A phenylalanine on a helix near the end of the chain stands out at this site on the UPF0237 protein PAE3582. Beside it, a set of strands offers a largely hydrophobic face, and the binder, a nanobody, reaches across both.

Target sequence: MELAVVSVLGADRVGIVAGISSVLAKHNVNIVDISQTVVQNIFSMVMIVDISKADVDISQLRRELEEEGKRLGVMVAVYHIDVFKYMQRI

Starting nanobody: EVQLVESGGGLVQPGRSLTLSCAASGFTSGVLWDGWYRQAPGKQRELVAAIQGGNTFYADSVKGRFTISRDNAKNSIYLQMNSLRPEDTALYYCAALYLRGGPSPKYWGQGTQVTVSS

In silico complex, binder last:
Amino acid sequence: MELAVVSVLGADRVGIVAGISSVLAKHNVNIVDISQTVVQNIFSMVMIVDISKADVDISQLRRELEEEGKRLGVMVAVYHIDVFKYMQRI
Amino acid sequence: EVQLVESGGGLVQPGRSLTLSCAASGFTSGVLWDGWYRQAPGKQRELVAAIQGGNTFYADSVKGRFTISRDNAKNSIYLQMNSLRPEDTALYYCAALYLRGGPSPKYWGQGTQVTVSS
């Protein structure tokens, strides 16, 4: 149970979700939660993914997701969930 | 919560340049990306540019003319607008996407008006 956040933003086009999800599946990363919208041809997506069984570390996963984003013409960001746990106050 | 305040708008001639600034305050941790949107009269608000770390996104209509940047020390986001056209006339908003707000920005500024006219 080790979580990461994947954020995607860019011009909407066929294959964005498929491309990002394929990189995740290749590395045994399960999608726990996904939320997306398209407004005026802009695609925006936030995913929570489980990297506990991933075959690469988060740095390598981030590099590969960013490369897939470049191929798809979208901005991709990847954060370990702990970035938000330490920065948020209750 | 995050508070966003835009500045730098004005009336300029076509072909000129303008720099917009957005000062962010409050709890800014948890922001996934920051962006600039614009809304022309009678149109829906549209994303112009976004930034996260070293990665940027630009709408096709502004690519090559506008540059987004962020100063983390000042918690400020900038939009450099070069080669301005009458079609760039709009109310420009700074916005932030927050992890728990879903895929659409939750926090918006008041907007700063940019008018490009002869």
């Amino acid at each position: 149970m080790e979580l990461a956040v994947v954020s995607v933003l860019g011009a909407d086009r066929v294959g964005i979700v498929a491309g990002i999800s394929s990189v995740l599946a290749k590395h045994n990363v399960n999608i726990v939660d996904i939320s997306q919208t398209v407004v005026q041809n802009i695609f925006s997506m936030v995913m929570i993914v489980d990297i506990s069984k991933a075959d690469v570390d988060i740095s390598q996963l981030r590099r590969e997701l960013e490369e897939e984003g470049k191929r798809l013409g979208v901005m991709v960001a990847v954060y370990h969930i702990d970035v938000f746990k330490y920065m948020q106050r209750i | 919560e995050v508070q966003l305040v835009e500045s730098g708008g004005g009336l300029v001639q076509p072909g000129r340049s303008l720099t917009l600034s957005c000062a962010a305050s409050g709890f800014t941790s948890g922001v996934l990306w920051d962006g600039w949107y614009r809304q022309a009269p009678g149109k829906q608000r549209e994303l112009v540019a976004a930034i996260q770390g070293g990665n940027t996104f630009y709408a096709d209509s502004v690519k090559g003319r506008f540059t987004i940047s962020r100063d983390n020390a000042k918690n400020s986001i900038y939009l450099q607008m070069n080669s301005l056209r009458p079609e760039d006339t709009a109310l420009y908003y700074c916005a932030a996407l927050y992890l728990r707000g879903g895929p659409s920005p939750k926090y918006w500024g008041q907007g700063t008006q940019v008018t490009v006219s002869s």

All structures and binding outcomes here come from computation, and none from measurement. Numbering runs sequentially along each chain and follows no antibody scheme.

At the start, the binder's Leu32 and Leu99 meet that phenylalanine, target Phe84. Binder Trp33, Leu47, Gln52, Asn55 and Phe57 cover the strands around target Leu9, Ile42 and Met75, while binder Pro103 lies against target Ser44. Each mutant is compared with the parent sequence, meaning the best design so far, and its swaps carry forward only if it replaces that parent.

With L32V+I51L, predicted binding is greatly reduced. In the parent, Leu32 of CDR1 rests against target Val46, Tyr79 and Phe84 and makes a backbone hydrogen bond to Tyr79, while Ile51 of CDR2 only grazes target Met75. Valine is shorter and may fill the space poorly, but the mutant cannot be placed reliably on the target, and either swap could be responsible.

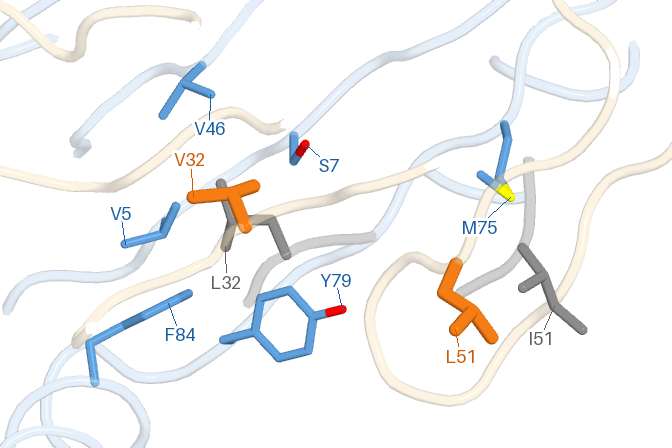
The L32V+I51L swaps, with old side chains in gray, new ones in orange and target residues, including Val46, Met75, Tyr79 and Phe84, in blue. Each close-up shows one of several predicted models, with close polar atoms joined by dashes; the text follows the consensus of the predictions, so the two can differ.

F27W+G102I makes predicted affinity fall sharply. Binder Phe27 has no lasting target contact, and Gly102 in CDR3 just brushes target Val46. No dependable pose emerges for the mutant. Both swaps add bulk, and glycine allows backbone angles that isoleucine resists, so a distorted loop is one possible cause.

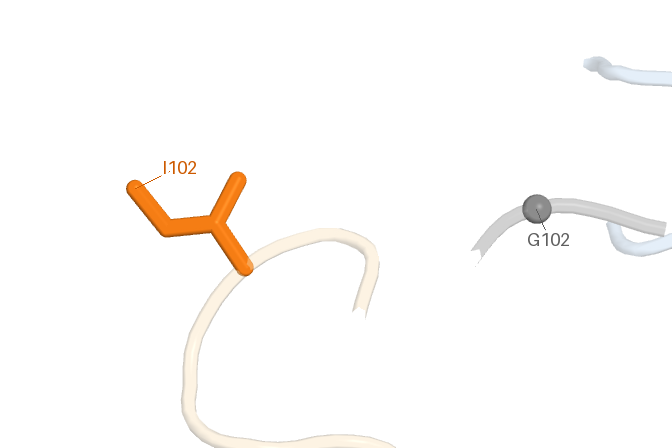
G102I, with the mutant laid onto the parent's pose and no target residue near enough to draw.

The single swap S104G is predicted to bind worse. Ser104 in CDR3 touches target Thr37 only lightly, yet with glycine there the binder's placement becomes uncertain. So faint a contact explains little; added flexibility next to binder Pro103 may matter more.

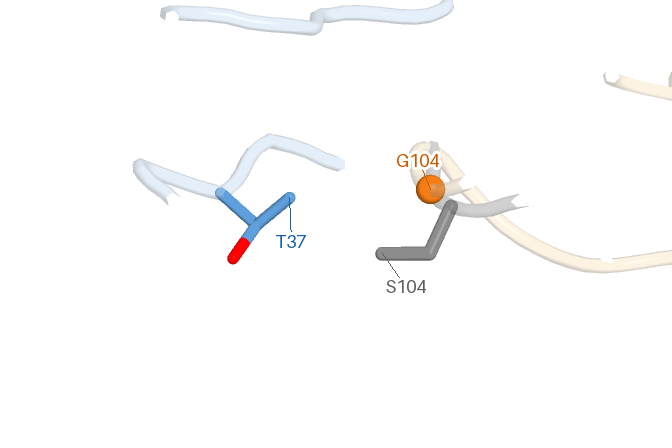
S104G beside target Thr37.

For L32I+L99F, predicted binding is improved, and this mutant becomes the parent sequence. Binder Ile32 sits against target Ser7, in place of leucine's contacts with Val46, Tyr79 and Phe84. In CDR3, Leu99 meets target Val5 and Phe84, whereas Phe99 meets Phe84 alone. Pairing two aromatic rings could be favorable, but the gain cannot be assigned to either swap.

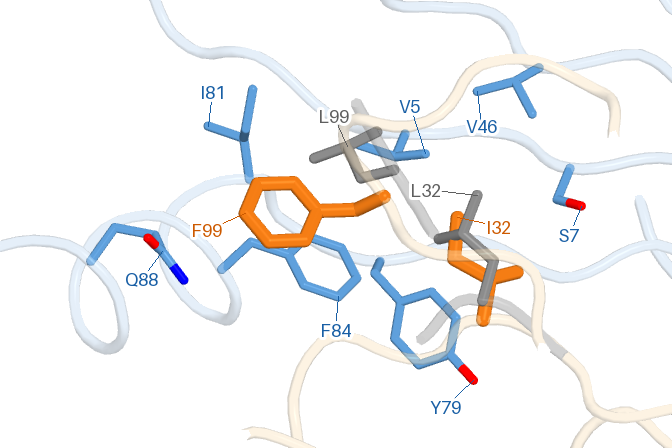
L32I+L99F among target residues including Val5, Ser7, Val46, Tyr79 and Phe84.

Next comes R100H+P103L, and predicted affinity falls steeply. Binder Arg100 merely skims target Gln88, but Pro103 nestles against target Ser35, Gln36, Thr37 and Ser44, with a backbone hydrogen bond to Ser44. The mutant has no trustworthy pose. Proline's ring probably holds CDR3 in a shape that suits these strands, though its loss is not tested alone.

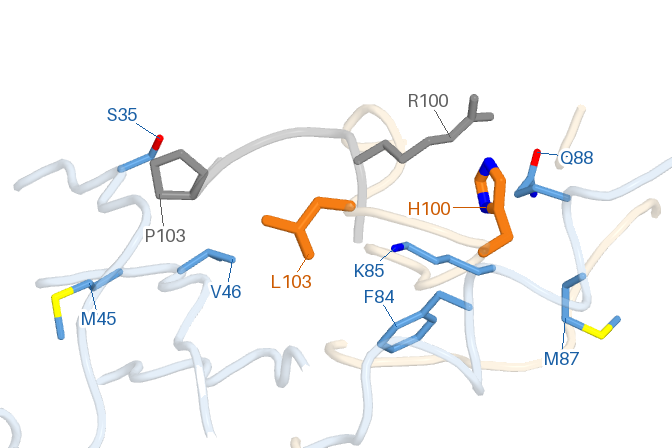
R100H+P103L laid onto the parent's pose, near target Ser35, Val46, Phe84 and Gln88.

Y98F leaves predicted binding essentially unchanged, so the parent keeps Tyr98. Neither ring holds a steady target contact at this CDR3 position, which suggests that the hydroxyl contributes little. Neighboring binder Phe99 picks up target Ile48 without a clear benefit.

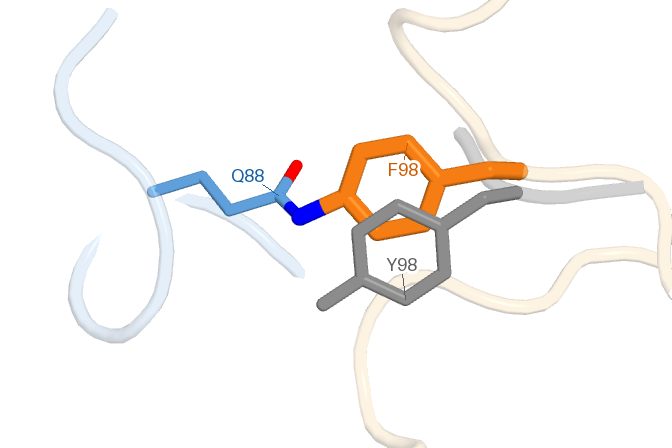
Y98F beside target Gln88.

The I51D+F99H mutant is predicted to bind worse. Binder Asp51 loses isoleucine's faint touch on target Met75, while His99 still lies against target Phe84. Histidine is more polar than phenylalanine and may be a poorer partner for that ring. Aspartate could also hurt by putting charge where a nanobody usually has hydrophobic packing.

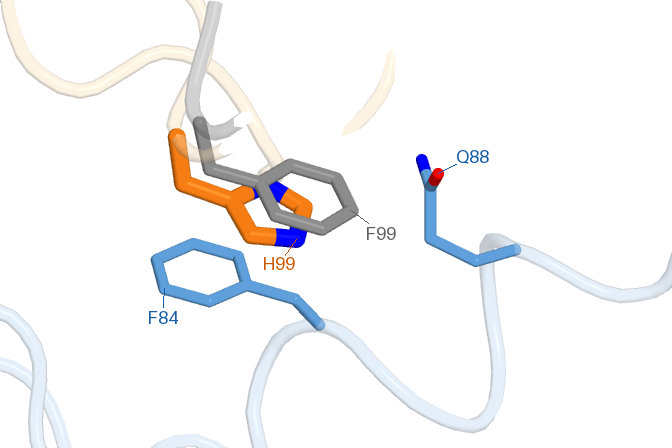
F99H with target Phe84 and Gln88.

With A50I alone, predicted affinity falls a long way. Ala50 in CDR2 scarcely reaches target Leu9 and Met75. Isoleucine presses on both, and binder Gln44 gains packing and a hydrogen bond with target Gln40. These added contacts do not explain the loss; perhaps the branched side chain crowds the binder residues that already cover this patch.

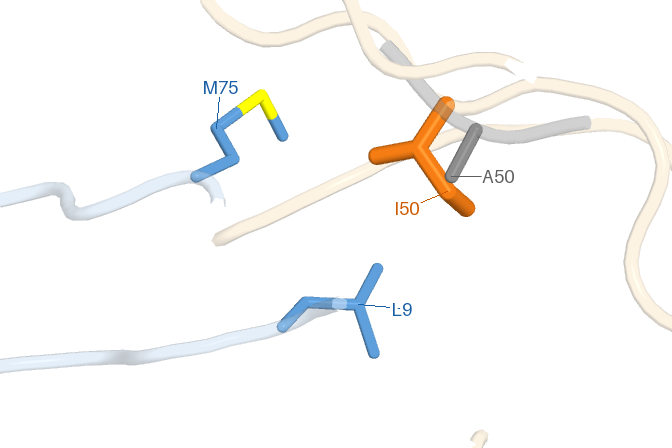
A50I with target Leu9 and Met75.

Under F57M+F99R, predicted binding is strongly reduced. The parent's Phe57 in CDR2 covers target Gly10 and Ile42, and its Phe99 meets target Phe84. The mutant's position is too uncertain for new contacts to be read. A charged arginine plausibly suits the hydrophobic helix face poorly, although this pair does not separate the two swaps.

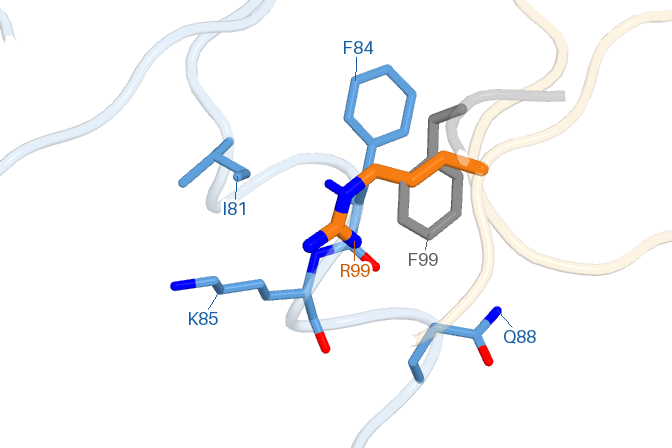
F99R laid onto the parent's pose, with target Ile81, Phe84, Lys85 and Gln88.

S29R+I51L lowers predicted affinity. Ser29 in CDR1 rests on target Met87, whereas Arg29 only brushes target Phe84. Binder Leu51 gives up the light contact with target Met75, and binder Ile32 gains one with Phe84. The cost may lie in leaving Met87 or in altered packing beneath CDR2.

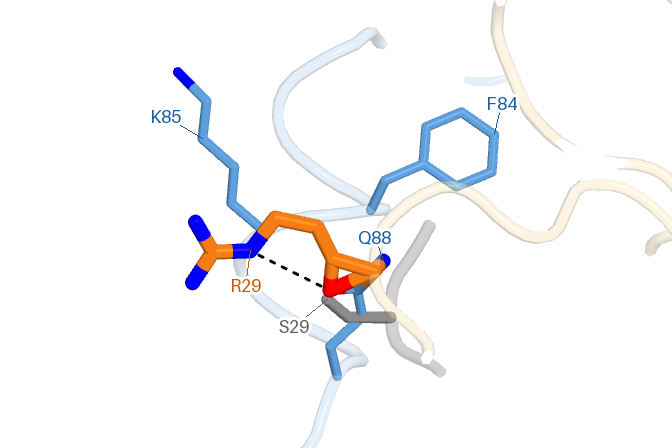
S29R, with the parent laid onto the mutant's pose, near target Phe84, Lys85 and Gln88.

S29W+S104Q is predicted to bind far worse. The parent's two serines lie by target Met87 and Thr37, respectively, and the mutant yields no convincing bound arrangement. Both replacements are larger, so a lack of room in one loop or both is a reasonable guess.

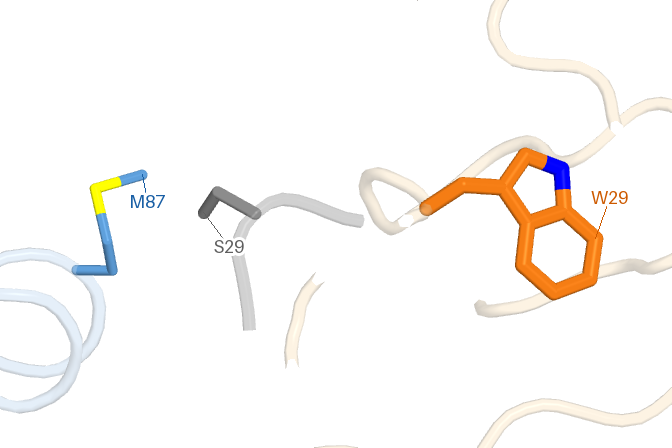
S29W laid onto the parent's pose, beside target Met87.

After W33Y, predicted binding is reduced. In the current parent, Trp33 of CDR1 leans on target Leu9, while tyrosine reaches both Leu9 and Met75. The contacts alone therefore do not account for the result. Tryptophan's broader ring system may cover this hydrophobic surface better, or better support the surrounding loops.

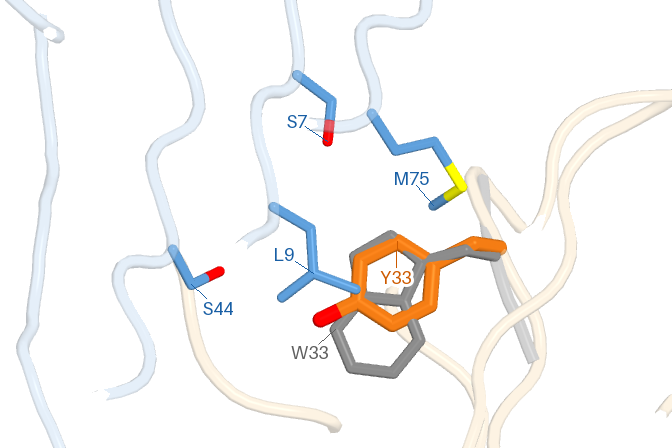
W33Y among target Ser7, Leu9, Ser44 and Met75.

With A50H+Y98H, predicted affinity falls. Binder His50 settles against target Leu9 and Met75, which alanine hardly touches, and position 98 still lacks a steady partner. Binder Ser29 gains a hydrogen bond to the backbone of target Phe84, and binder Ile32 gains contact with target Tyr79 and Phe84. As with A50I, a larger residue at 50 accompanies added contacts and a poorer result, which is consistent with crowding, though His98 may contribute.

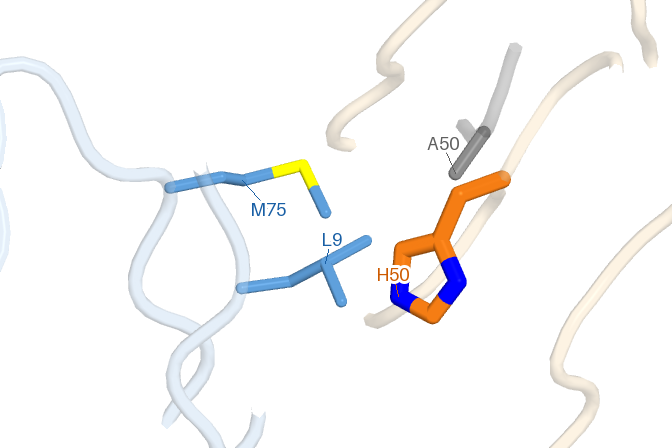
A50H with target Leu9 and Met75.

The G102T+S104R mutant is predicted to bind worse. Binder position 102 trades a glancing contact with target Val46 for one with Ser35, and Arg104 lies more fully against target Thr37 than serine does. Nothing in these contacts explains the decline, but the residues flanking Pro103 may matter chiefly for loop shape.

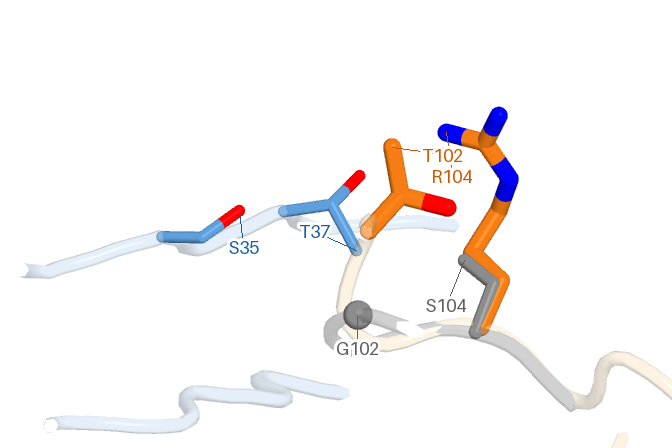
G102T+S104R with target Ser35 and Thr37.

With D34M, predicted affinity rises, and the swap joins the parent sequence. Neither aspartate nor methionine holds a steady target contact at this CDR1 position, so the effect appears indirect. Replacing a charge with a hydrophobic side chain may improve the nanobody's own packing next to Trp33.

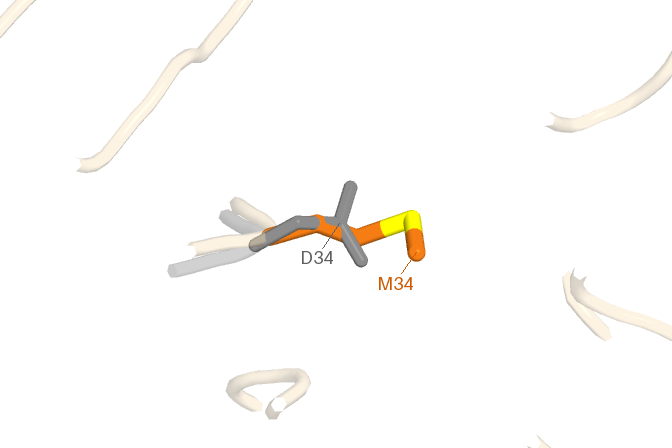
D34M, with no target residue near enough to draw.

T56S+F57M is predicted to bind better, and both swaps are kept. Binder position 56 grazes target Met75 before and after. Phe57 covers target Gly10 and Ile42, whereas Met57 spans Leu9, Gly10 and Met75, perhaps because a flexible chain can follow the strand surface. Elsewhere, binder Leu47 shifts from target Leu9 to Ile42, binder Ile32 gains target Phe84, and binder Gln44 forms a hydrogen bond to target Gln40. Binder Trp33 loses a contact that this parent makes with target Met75, and binder Gln52 loses its hydrogen bond to target Tyr79. Neither swap is isolated, but the result points to arginine as the likelier problem in F57M+F99R.

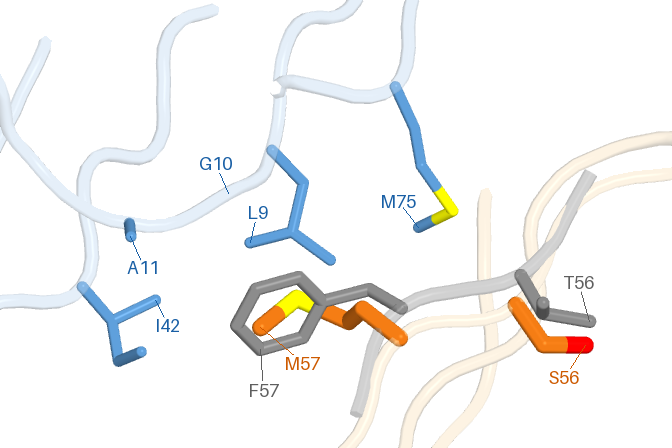
T56S+F57M among target Leu9, Gly10, Ala11, Ile42 and Met75.

The best design of the series carries L32I+D34M+T56S+F57M+L99F. It is predicted to bind far better than the start, and its interface is modelled with confidence.

Final sequence: EVQLVESGGGLVQPGRSLTLSCAASGFTSGVIWMGWYRQAPGKQRELVAAIQGGNSMYADSVKGRFTISRDNAKNSIYLQMNSLRPEDTALYYCAALYFRGGPSPKYWGQGTQVTVSS

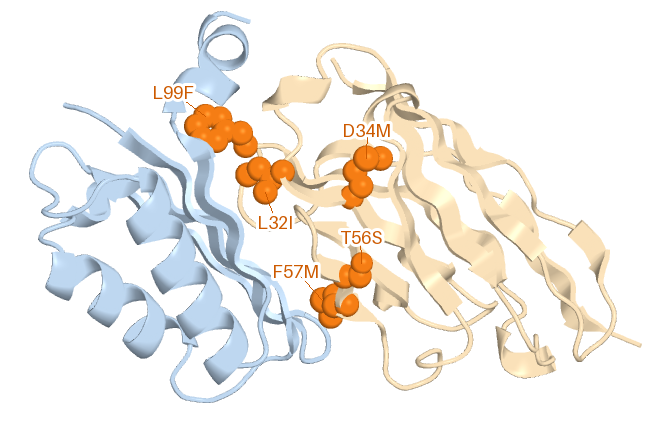
The whole final complex, with the target in pale blue, the binder in pale orange and the side chains that differ from the start as orange spheres.

Against this target, the predictions favor hydrophobic cover on both helix and strands. At the helix, they favor a nonpolar aromatic ring at binder position 99, where phenylalanine meets target Ile81 and Phe84 along with Val5 and Ile48 of the strands. Binder Ile32 bridges target Ser7 and Phe84, and binder Tyr98 rests on target Met87. Over target Leu9, Gly10, Ile42 and Met75, the favored binder set is a broad Trp33, an aliphatic Leu47 and a flexible Met57, with a small Ala50 beside them and a hydrophobic Met34 away from the interface.

Polar binder residues complete the modelled surface: Gln52 hydrogen bonds to target Ser7, Gln44 does so to target Gln40, and Asn55 lies on target Met75. In CDR3, the predictions favor keeping Gly102, Pro103 and Ser104, with the proline against target Ser35 through Thr37 and Ser44. Single swaps argue against isoleucine at binder position 50, tyrosine at 33 and glycine at 104. Paired swaps caution, less firmly, against bulk at 29 or 102, polar or charged residues at 99, and replacing Ile51 or Pro103.